The target was the gamma-butyrobetaine hydroxylase-like N-terminal domain-containing protein from Pseudomonadota.

Target sequence: MTEDLWPTEIRLSADRRSLNVAFEDGARYALPAEYLRVSSPSAEVQGHSPLERKVIGGKRSVAILAVEPVGNYAVKLGFDDMHDTGIYGWGYLHTLGREYESRWQTYLSELAERGLDRDTARQAPVKGGGSGGGCGSGSCGCH

Starting minibinder sequence: MILAPRYFEGGKRYMVFIFFILDGEIYLYRDYESYSIFLEGSKGELRIVFIYAESDEEALRKFREKFPDNKEYGERAEELLRELRERR

Co-folded model of the target and the binder:
Amino acid sequence: MTEDLWPTEIRLSADRRSLNVAFEDGARYALPAEYLRVSSPSAEVQGHSPLERKVIGGKRSVAILAVEPVGNYAVKLGFDDMHDTGIYGWGYLHTLGREYESRWQTYLSELAERGLDRDTARQAPVKGGGSGGGCGSGSCGCH
Amino acid sequence: MILAPRYFEGGKRYMVFIFFILDGEIYLYRDYESYSIFLEGSKGELRIVFIYAESDEEALRKFREKFPDNKEYGERAEELLRELRERR
Repeated sequence: MTEDLWPTEIRLSADRRSLNVAFEDGARYALPAEYLRVSSPSAEVQGHSPLERKVIGGKRSVAILAVEPVGNYAVKLGFDDMHDTGIYGWGYLHTLGREYESRWQTYLSELAERGLDRDTARQAPVKGGGSGGGCGSGSCGCH
Repeated sequence: MILAPRYFEGGKRYMVFIFFILDGEIYLYRDYESYSIFLEGSKGELRIVFIYAESDEEALRKFREKFPDNKEYGERAEELLRELRERR
């Protein structure tokens, strides 16, 4: 006999930025919408292999606008940045909750390595030897 | 991403009843209808409650136990479960 992880309750906070998931085994996780968004299981984020996984910045203020059950095994989450293709199975939500600290620190390191941050998805191209601060600073050529 | 259907020990099968609670309203998920809960303009917490039961009567009892101080929720859940039965 195999015991599957089954939820008892999901709560989406009033500000739409925290999803709290409780499971039959007593585990309970508060999952930030930003974390869910950047960890989306959609091929748009994960690609078709681990090497294609995208590191996405600029999602600090993302909120969940839609929640839809998918059968009895998952929820689909729609975000206010128009990303609505992620289907989160119960096992994946449990893994995201259990591994939150390590996955979040890895994500922050990956952002830094790529010159991204949680507030800006892309850096403006540096032209003419301007600063890395992007177009619009006094030191950068405009695009 | 596909999860296997739930399987229950001892040959018993538990149905899953999924209730949405938003701004004092209760909805019962039906897999033959598309539901997108519109959250824009809503004010309160969205709660999704999963009730595992062998019958509508057991589901209602478990739901009422979760909201023992809210008779209106219990009455609404009973109505929703009756509507579901009538469509089966």

All structures and outcomes here were predicted by computation, and none was measured in an experiment.

## Step 1: L39Y, E45S and R47N

With L39Y, E45S and R47N, the binder was predicted to bind worse than the starting design, which remained the template. Its loop residue Leu39 had rested against target Arg16 and Leu65, with a backbone hydrogen bond to Leu65. Tyr39 lost that bond and the Arg16 contact, bonding instead to the target's Val67 backbone. Binder Glu45 and Arg47 had formed salt bridges with target Arg11 and Glu9, respectively, which neutral serine and asparagine could not reproduce, although Asn47 hydrogen-bonded to Glu9. Any of these losses could have contributed.

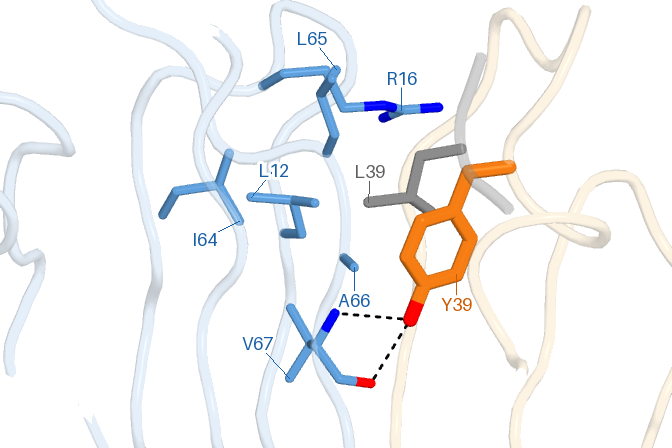
L39Y near target Arg16, Leu65 and Val67, with the old side chain gray, the new one orange and target residues blue. Dashes in these pictures mark polar contacts in a single prediction; the text counts only contacts that most of the models share.

## Step 2: Y35M

The loop mutation Y35M was predicted to leave binding about the same and was not kept. Binder Tyr35 had only grazed target Glu68, and the flexible methionine merely brushed Glu68 and Pro69, so little was lost or gained.

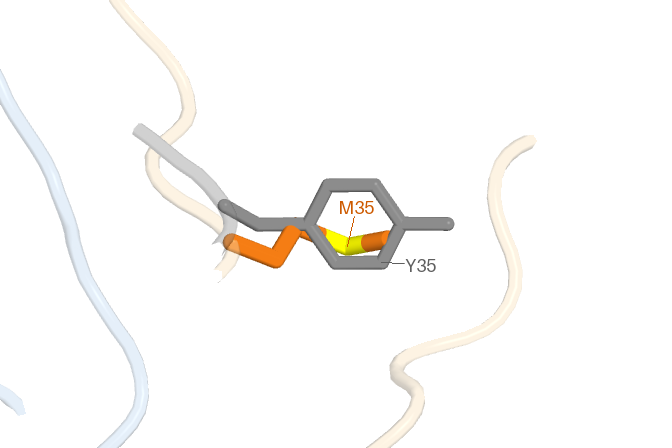
Y35M, with no target residue close enough to be drawn.

## Step 3: E9A, L39Y and L46A

The combination of E9A, L39Y and L46A was predicted to impair binding, and the template stood. Binder position 9 made no steady contact as either residue. Tyr39 spread over more of the target but again lacked the backbone bond to Leu65. In the binder's third strand, Ala46 kept its backbone bond to target Leu12 but was too short to pack against Leu12 and Val67 as leucine had. Binder Ile48 also lost its packing with target Ile10, suggesting a looser hydrophobic fit.

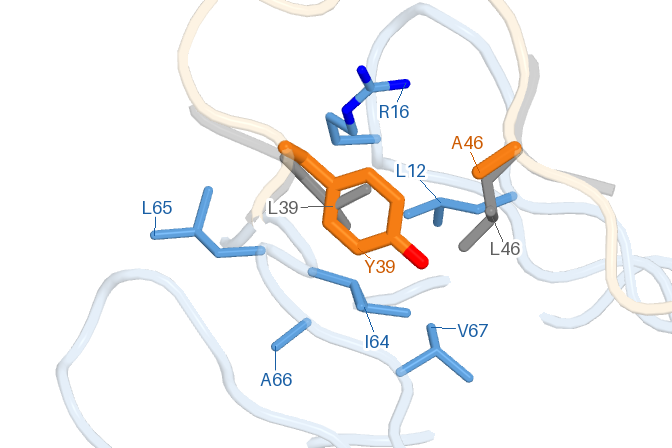
L39Y and L46A beside target Leu12, Leu65 and Val67.

## Step 4: L3V, L46A and F50M

A variant carrying L3V, L46A and F50M was expected to be a weaker binder and was set aside. Binder position 3 had no steady contact before or after. In the third strand, Met50 preserved Phe50's packing against target Pro7, Thr8, Ile10 and Trp90. As in step 3, side-chain packing disappeared at binder positions 46 and 48. That made L46A a plausible cause, though it was never tested alone.

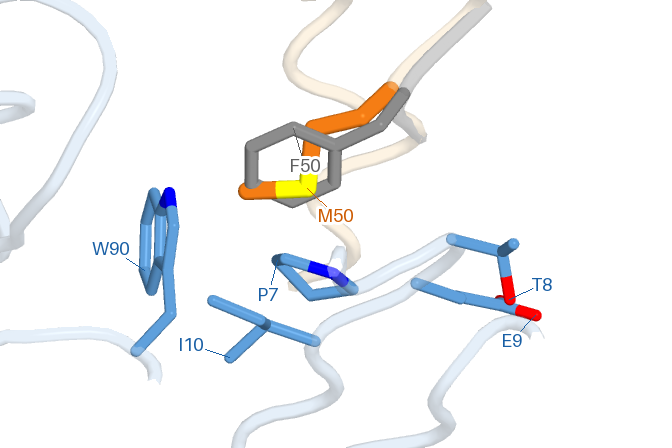
F50M among target Pro7, Thr8, Ile10 and Trp90.

## Step 5: R6Q, E9S and E45D

Together, R6Q, E9S and E45D had a neutral predicted effect and were not retained. Binder loop positions 6 and 9 touched the target faintly at most. Asp45, shorter than glutamate but equally charged, maintained the salt bridge to target Arg11, reached Ser13 and hydrogen-bonded to the Ala14 backbone. Either acid appeared to suit this site.

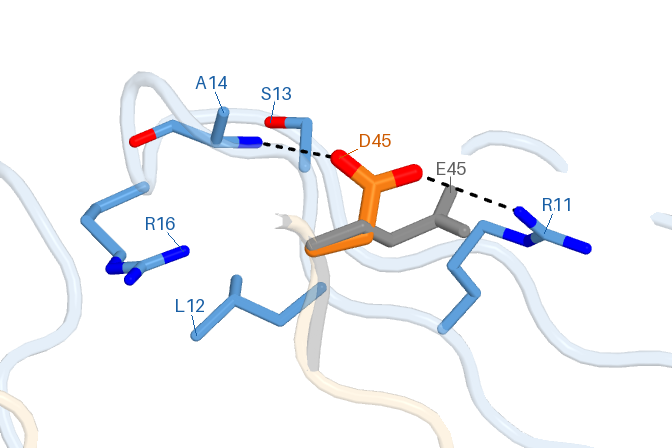
E45D near target Arg11, Ser13 and Ala14.

## Step 6: I18M

Predicted binding was essentially unchanged by I18M, so the template stayed. In the binder's first strand, Ile18 had scarcely reached target Pro69, whereas the longer methionine settled against it. This added nonpolar contact was apparently insufficient by itself.

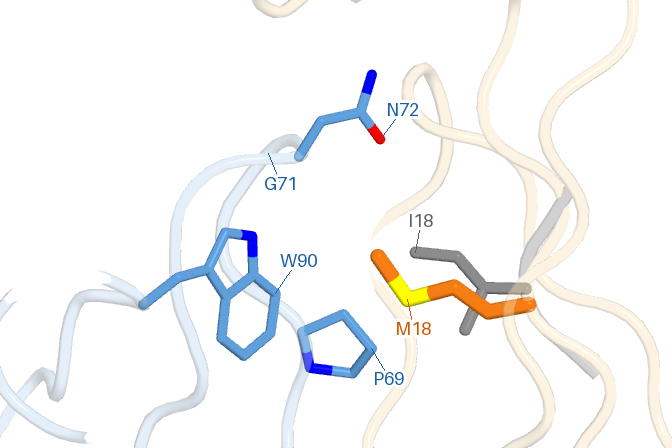
I18M near target Pro69, Gly71 and Asn72.

## Step 7: Y29H, E45L and R47F

The mutant with Y29H, E45L and R47F was predicted to bind far more weakly and was discarded. In the binder's second strand, His29 retained tyrosine's contact with target Pro69 and added a hydrogen bond to the Gly71 backbone. Leu45 and Phe47 still lay against target Arg11, and Phe47 against Glu9, but the salt bridges were gone. Covering charged residues with hydrophobic groups denies them water without supplying a polar partner. This might explain the large loss, although the mutations were not separated.

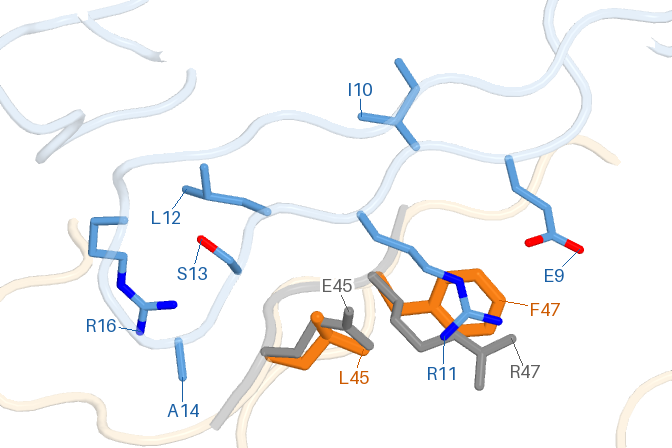
E45L and R47F facing target Glu9 and Arg11.

## Step 8: I18M, Y35M and S36R

Combining I18M, Y35M and S36R was predicted to improve binding, and this design became the template. Binder Met18 packed against target Pro69 and Asn72, while Met35 remained peripheral. Loop residue Ser36 had only skimmed target Val67 and Glu68, but Arg36 lay against Glu68, placing a positive side chain by an acidic one. Binder Tyr29 and Asp31 also gained contacts with target Gly71, although Leu46 lost its packing on Leu12. Since each methionine had been neutral alone, the gain may have come from arginine or from the mutations acting together.

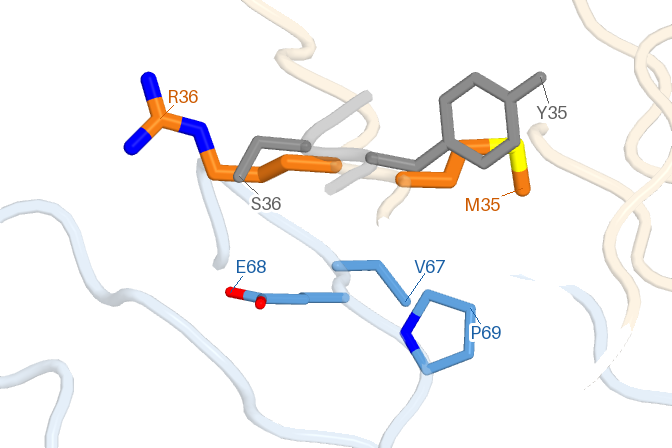
S36R and Y35M beside target Val67, Glu68 and Pro69.

## Step 9: I2N, P5Y and Y7E

The N-terminal mutations I2N, P5Y and Y7E were predicted to make little difference and were not adopted. Binder position 2 stayed clear of the target. Pro5 had packed against target Trp6 and Tyr73, whereas Tyr5 made a backbone hydrogen bond to Asn72. Glu7 gave up Tyr7's contacts with target Trp6 and Glu24, but binder Arg6 took over those partners, perhaps compensating.

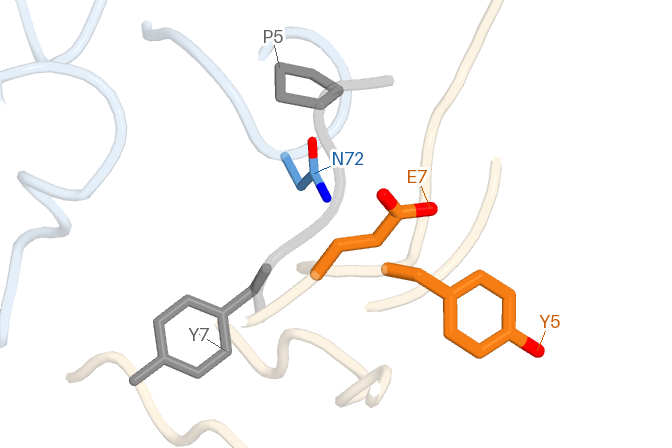
P5Y and Y7E with target Asn72, the old binder superimposed on the new pose.

## Step 10: Y7H, M35I and F50Y

With Y7H, M35I and F50Y, the design was expected to bind about as well as the template, which it did not replace. Binder His7 kept target Trp6 but lost Glu24, and Ile35 packed against target Pro69. Tyr50 retained most of phenylalanine's contacts, including the backbone bond to target Thr8, suggesting room for an added hydroxyl.

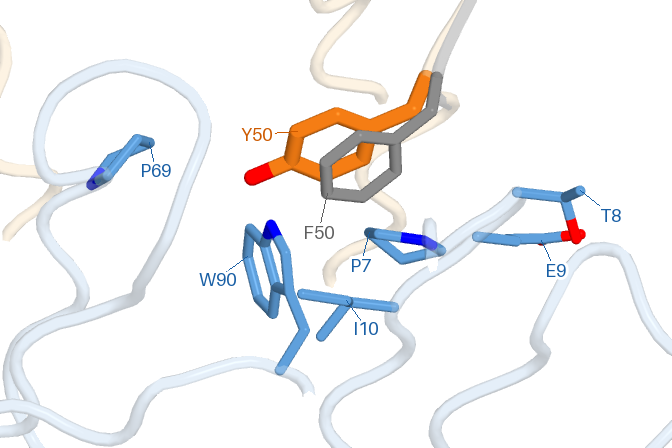
F50Y near target Pro7, Thr8, Ile10 and Trp90.

## Step 11: K43E

The charge reversal K43E left predicted binding much as it was and was dropped. Glutamate might in principle pair with target Arg16, but this binder loop position only grazed Ala14 and Arg16 with either charge.

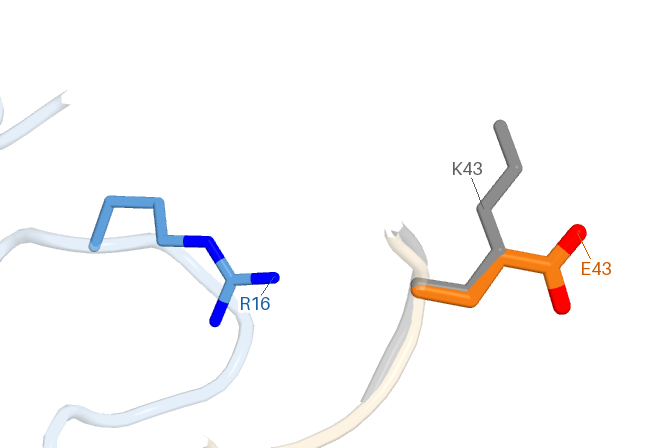
K43E near target Arg16.

## Step 12: P5F

The predicted effect of P5F was neutral, and proline stayed. Binder Phe5 abandoned target Trp6 and Tyr73 and just brushed Asn72. Binder Asp31 lost its hold on target Gly71 and Asn72, while Val16, Tyr32 and Met35 gained packing, possibly balancing the losses.

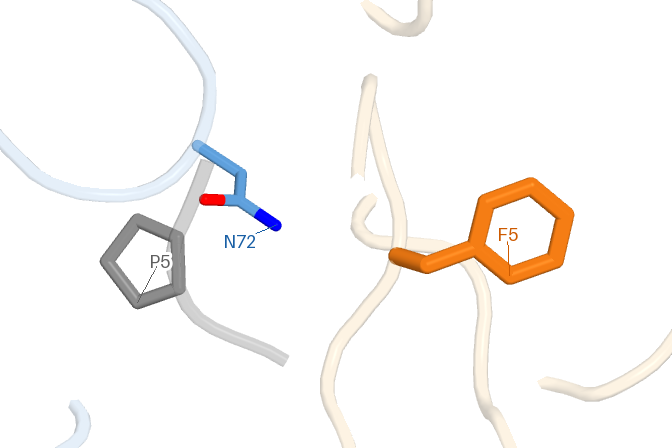
P5F with target Asn72, the old binder overlaid on the new pose.

## Step 13: Y7S

The Y7S variant was predicted to bind much like the template and was not kept. The small serine lost binder Tyr7's packing against target Trp6 and Glu24 and its hydrogen bond to Glu24. Nothing evidently replaced them, implying that they contributed little.

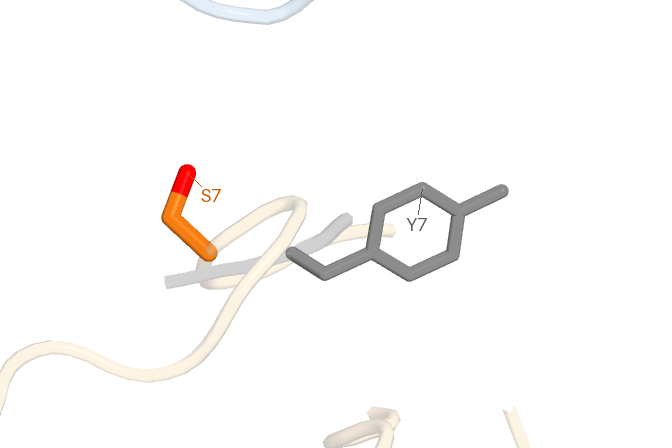
Y7S, with the old binder superimposed on the new pose and no target residue near enough to draw.

## Step 14: P5Y

On its own, P5Y was predicted neither to improve nor to impair binding, leaving the template unchanged. As in step 9, binder Tyr5 traded proline's packing for a backbone bond to target Asn72, Asp31 lost Asn72, and Arg6 formed a salt bridge with target Glu24. The N-terminal loop seemed to have several comparable arrangements.

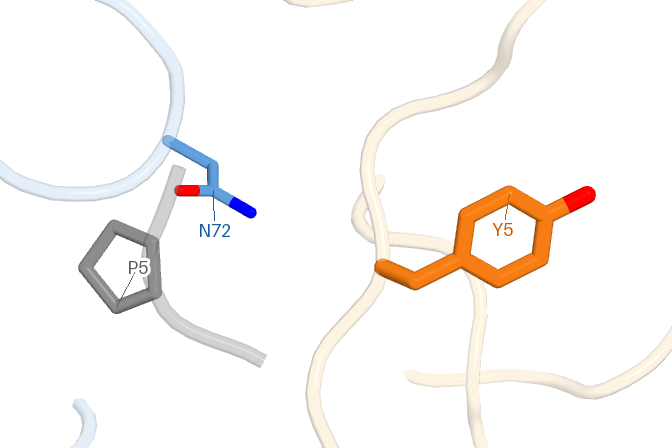
P5Y with target Asn72, the old binder laid over the new pose.

## Step 15: Y7M

No appreciable change in binding was predicted for Y7M, which was not carried forward. Binder Met7 held none of tyrosine's contacts, though Tyr52 gained packing against target Glu24. As with serine, the aromatic ring appeared dispensable.

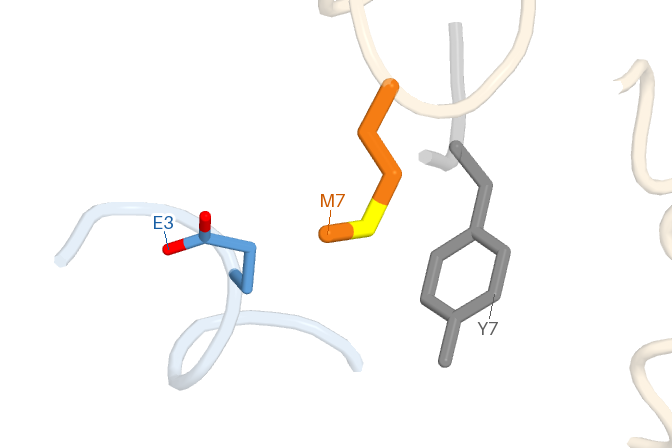
Y7M with target Glu3, the old binder overlaid on the new pose.

## Step 16: M35L

The M35L design was expected to be an equivalent binder, so methionine remained. Binder Leu35 sat more closely against target Pro69, as isoleucine had, while Asp31 lost its Gly71 packing and Asn72 hydrogen bond. This loop position seemed to accept various hydrophobic shapes.

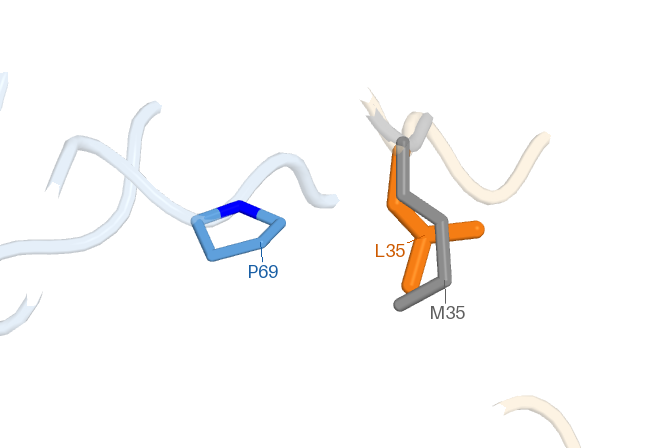
M35L beside target Pro69.

## Step 17: E9K

With E9K, the binder was predicted to bind more tightly and became the new template. Its loop residue Glu9 had made no steady contact, and Lys9 only grazed target Glu24, while binder Met35 settled onto Pro69. These contacts hardly explained the gain. Longer-range attraction to the acidic Glu24 was one possibility, consistent with the lack of improvement in the variants that carried uncharged alanine or serine here alongside other mutations.

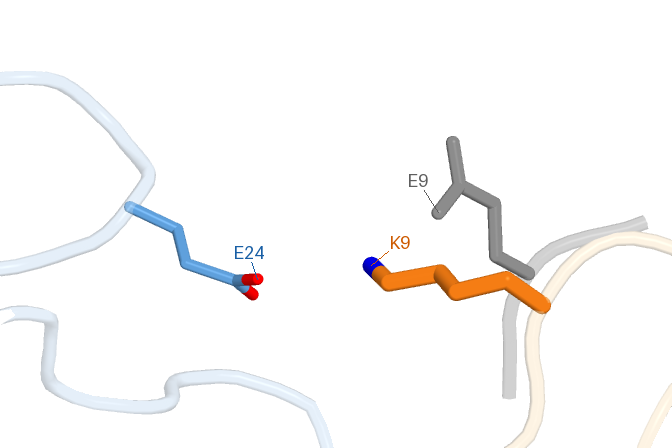
E9K near target Glu24.

## Step 18: M35E

The predicted effect of M35E was negative, and the template was retained. Binder Met35 had packed against target Pro69, but glutamate only skimmed Val67, Glu68 and Pro69. Binder Met18, Tyr29 and Asp31 also lost contacts with target Gly71 or Asn72. Since tyrosine, methionine, isoleucine and leucine had all been tolerated, a negative charge beside target Glu68 and nonpolar Pro69 was the likely problem.

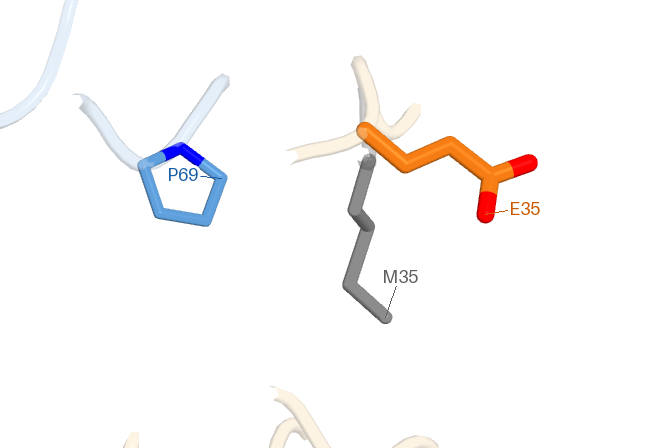
M35E beside target Pro69.

## What the target favors

The best design came from step 17. It carried E9K, I18M, Y35M and S36R and was predicted, with a confidently modelled interface, to bind better than the starting design.

Final sequence: MILAPRYFKGGKRYMVFMFFILDGEIYLYRDYESMRIFLEGSKGELRIVFIYAESDEEALRKFREKFPDNKEYGERAEELLRELRERR

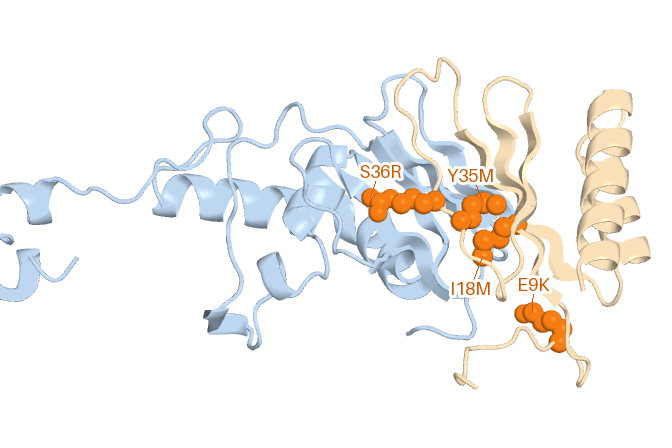
The final complex, with the target pale blue, the binder pale orange and side chains that differ from the start as orange spheres.

The predictions favored preserving the binder's third strand, where Leu46, Ile48 and Phe50 paired through their backbones with target Leu12, Ile10 and Thr8. Substantial hydrophobic side chains suited these positions, with tyrosine tolerated at 50. The strand's polar face called for complementary charges: an acid at binder position 45 for target Arg11, and arginine at 47 for target Glu9.

Alongside, binder Leu39 and Ile37 made backbone bonds to target Leu65 and Val67, while Phe20, Tyr29 and Met35 covered target Pro69 and Met18 lay against Asn72. Positive charge appeared welcome at binder position 9 and possibly at 36, where arginine in the final model met target Glu68 and formed a salt bridge with Asp84, despite nearby Lys76. Binder positions 5, 7 and 43 tolerated the replacements tried.

The predictions disfavored glutamate at binder position 35 and, on evidence from combined mutations only, tyrosine at 39, alanine at 46, and uncharged residues at 45 and 47, especially hydrophobic ones.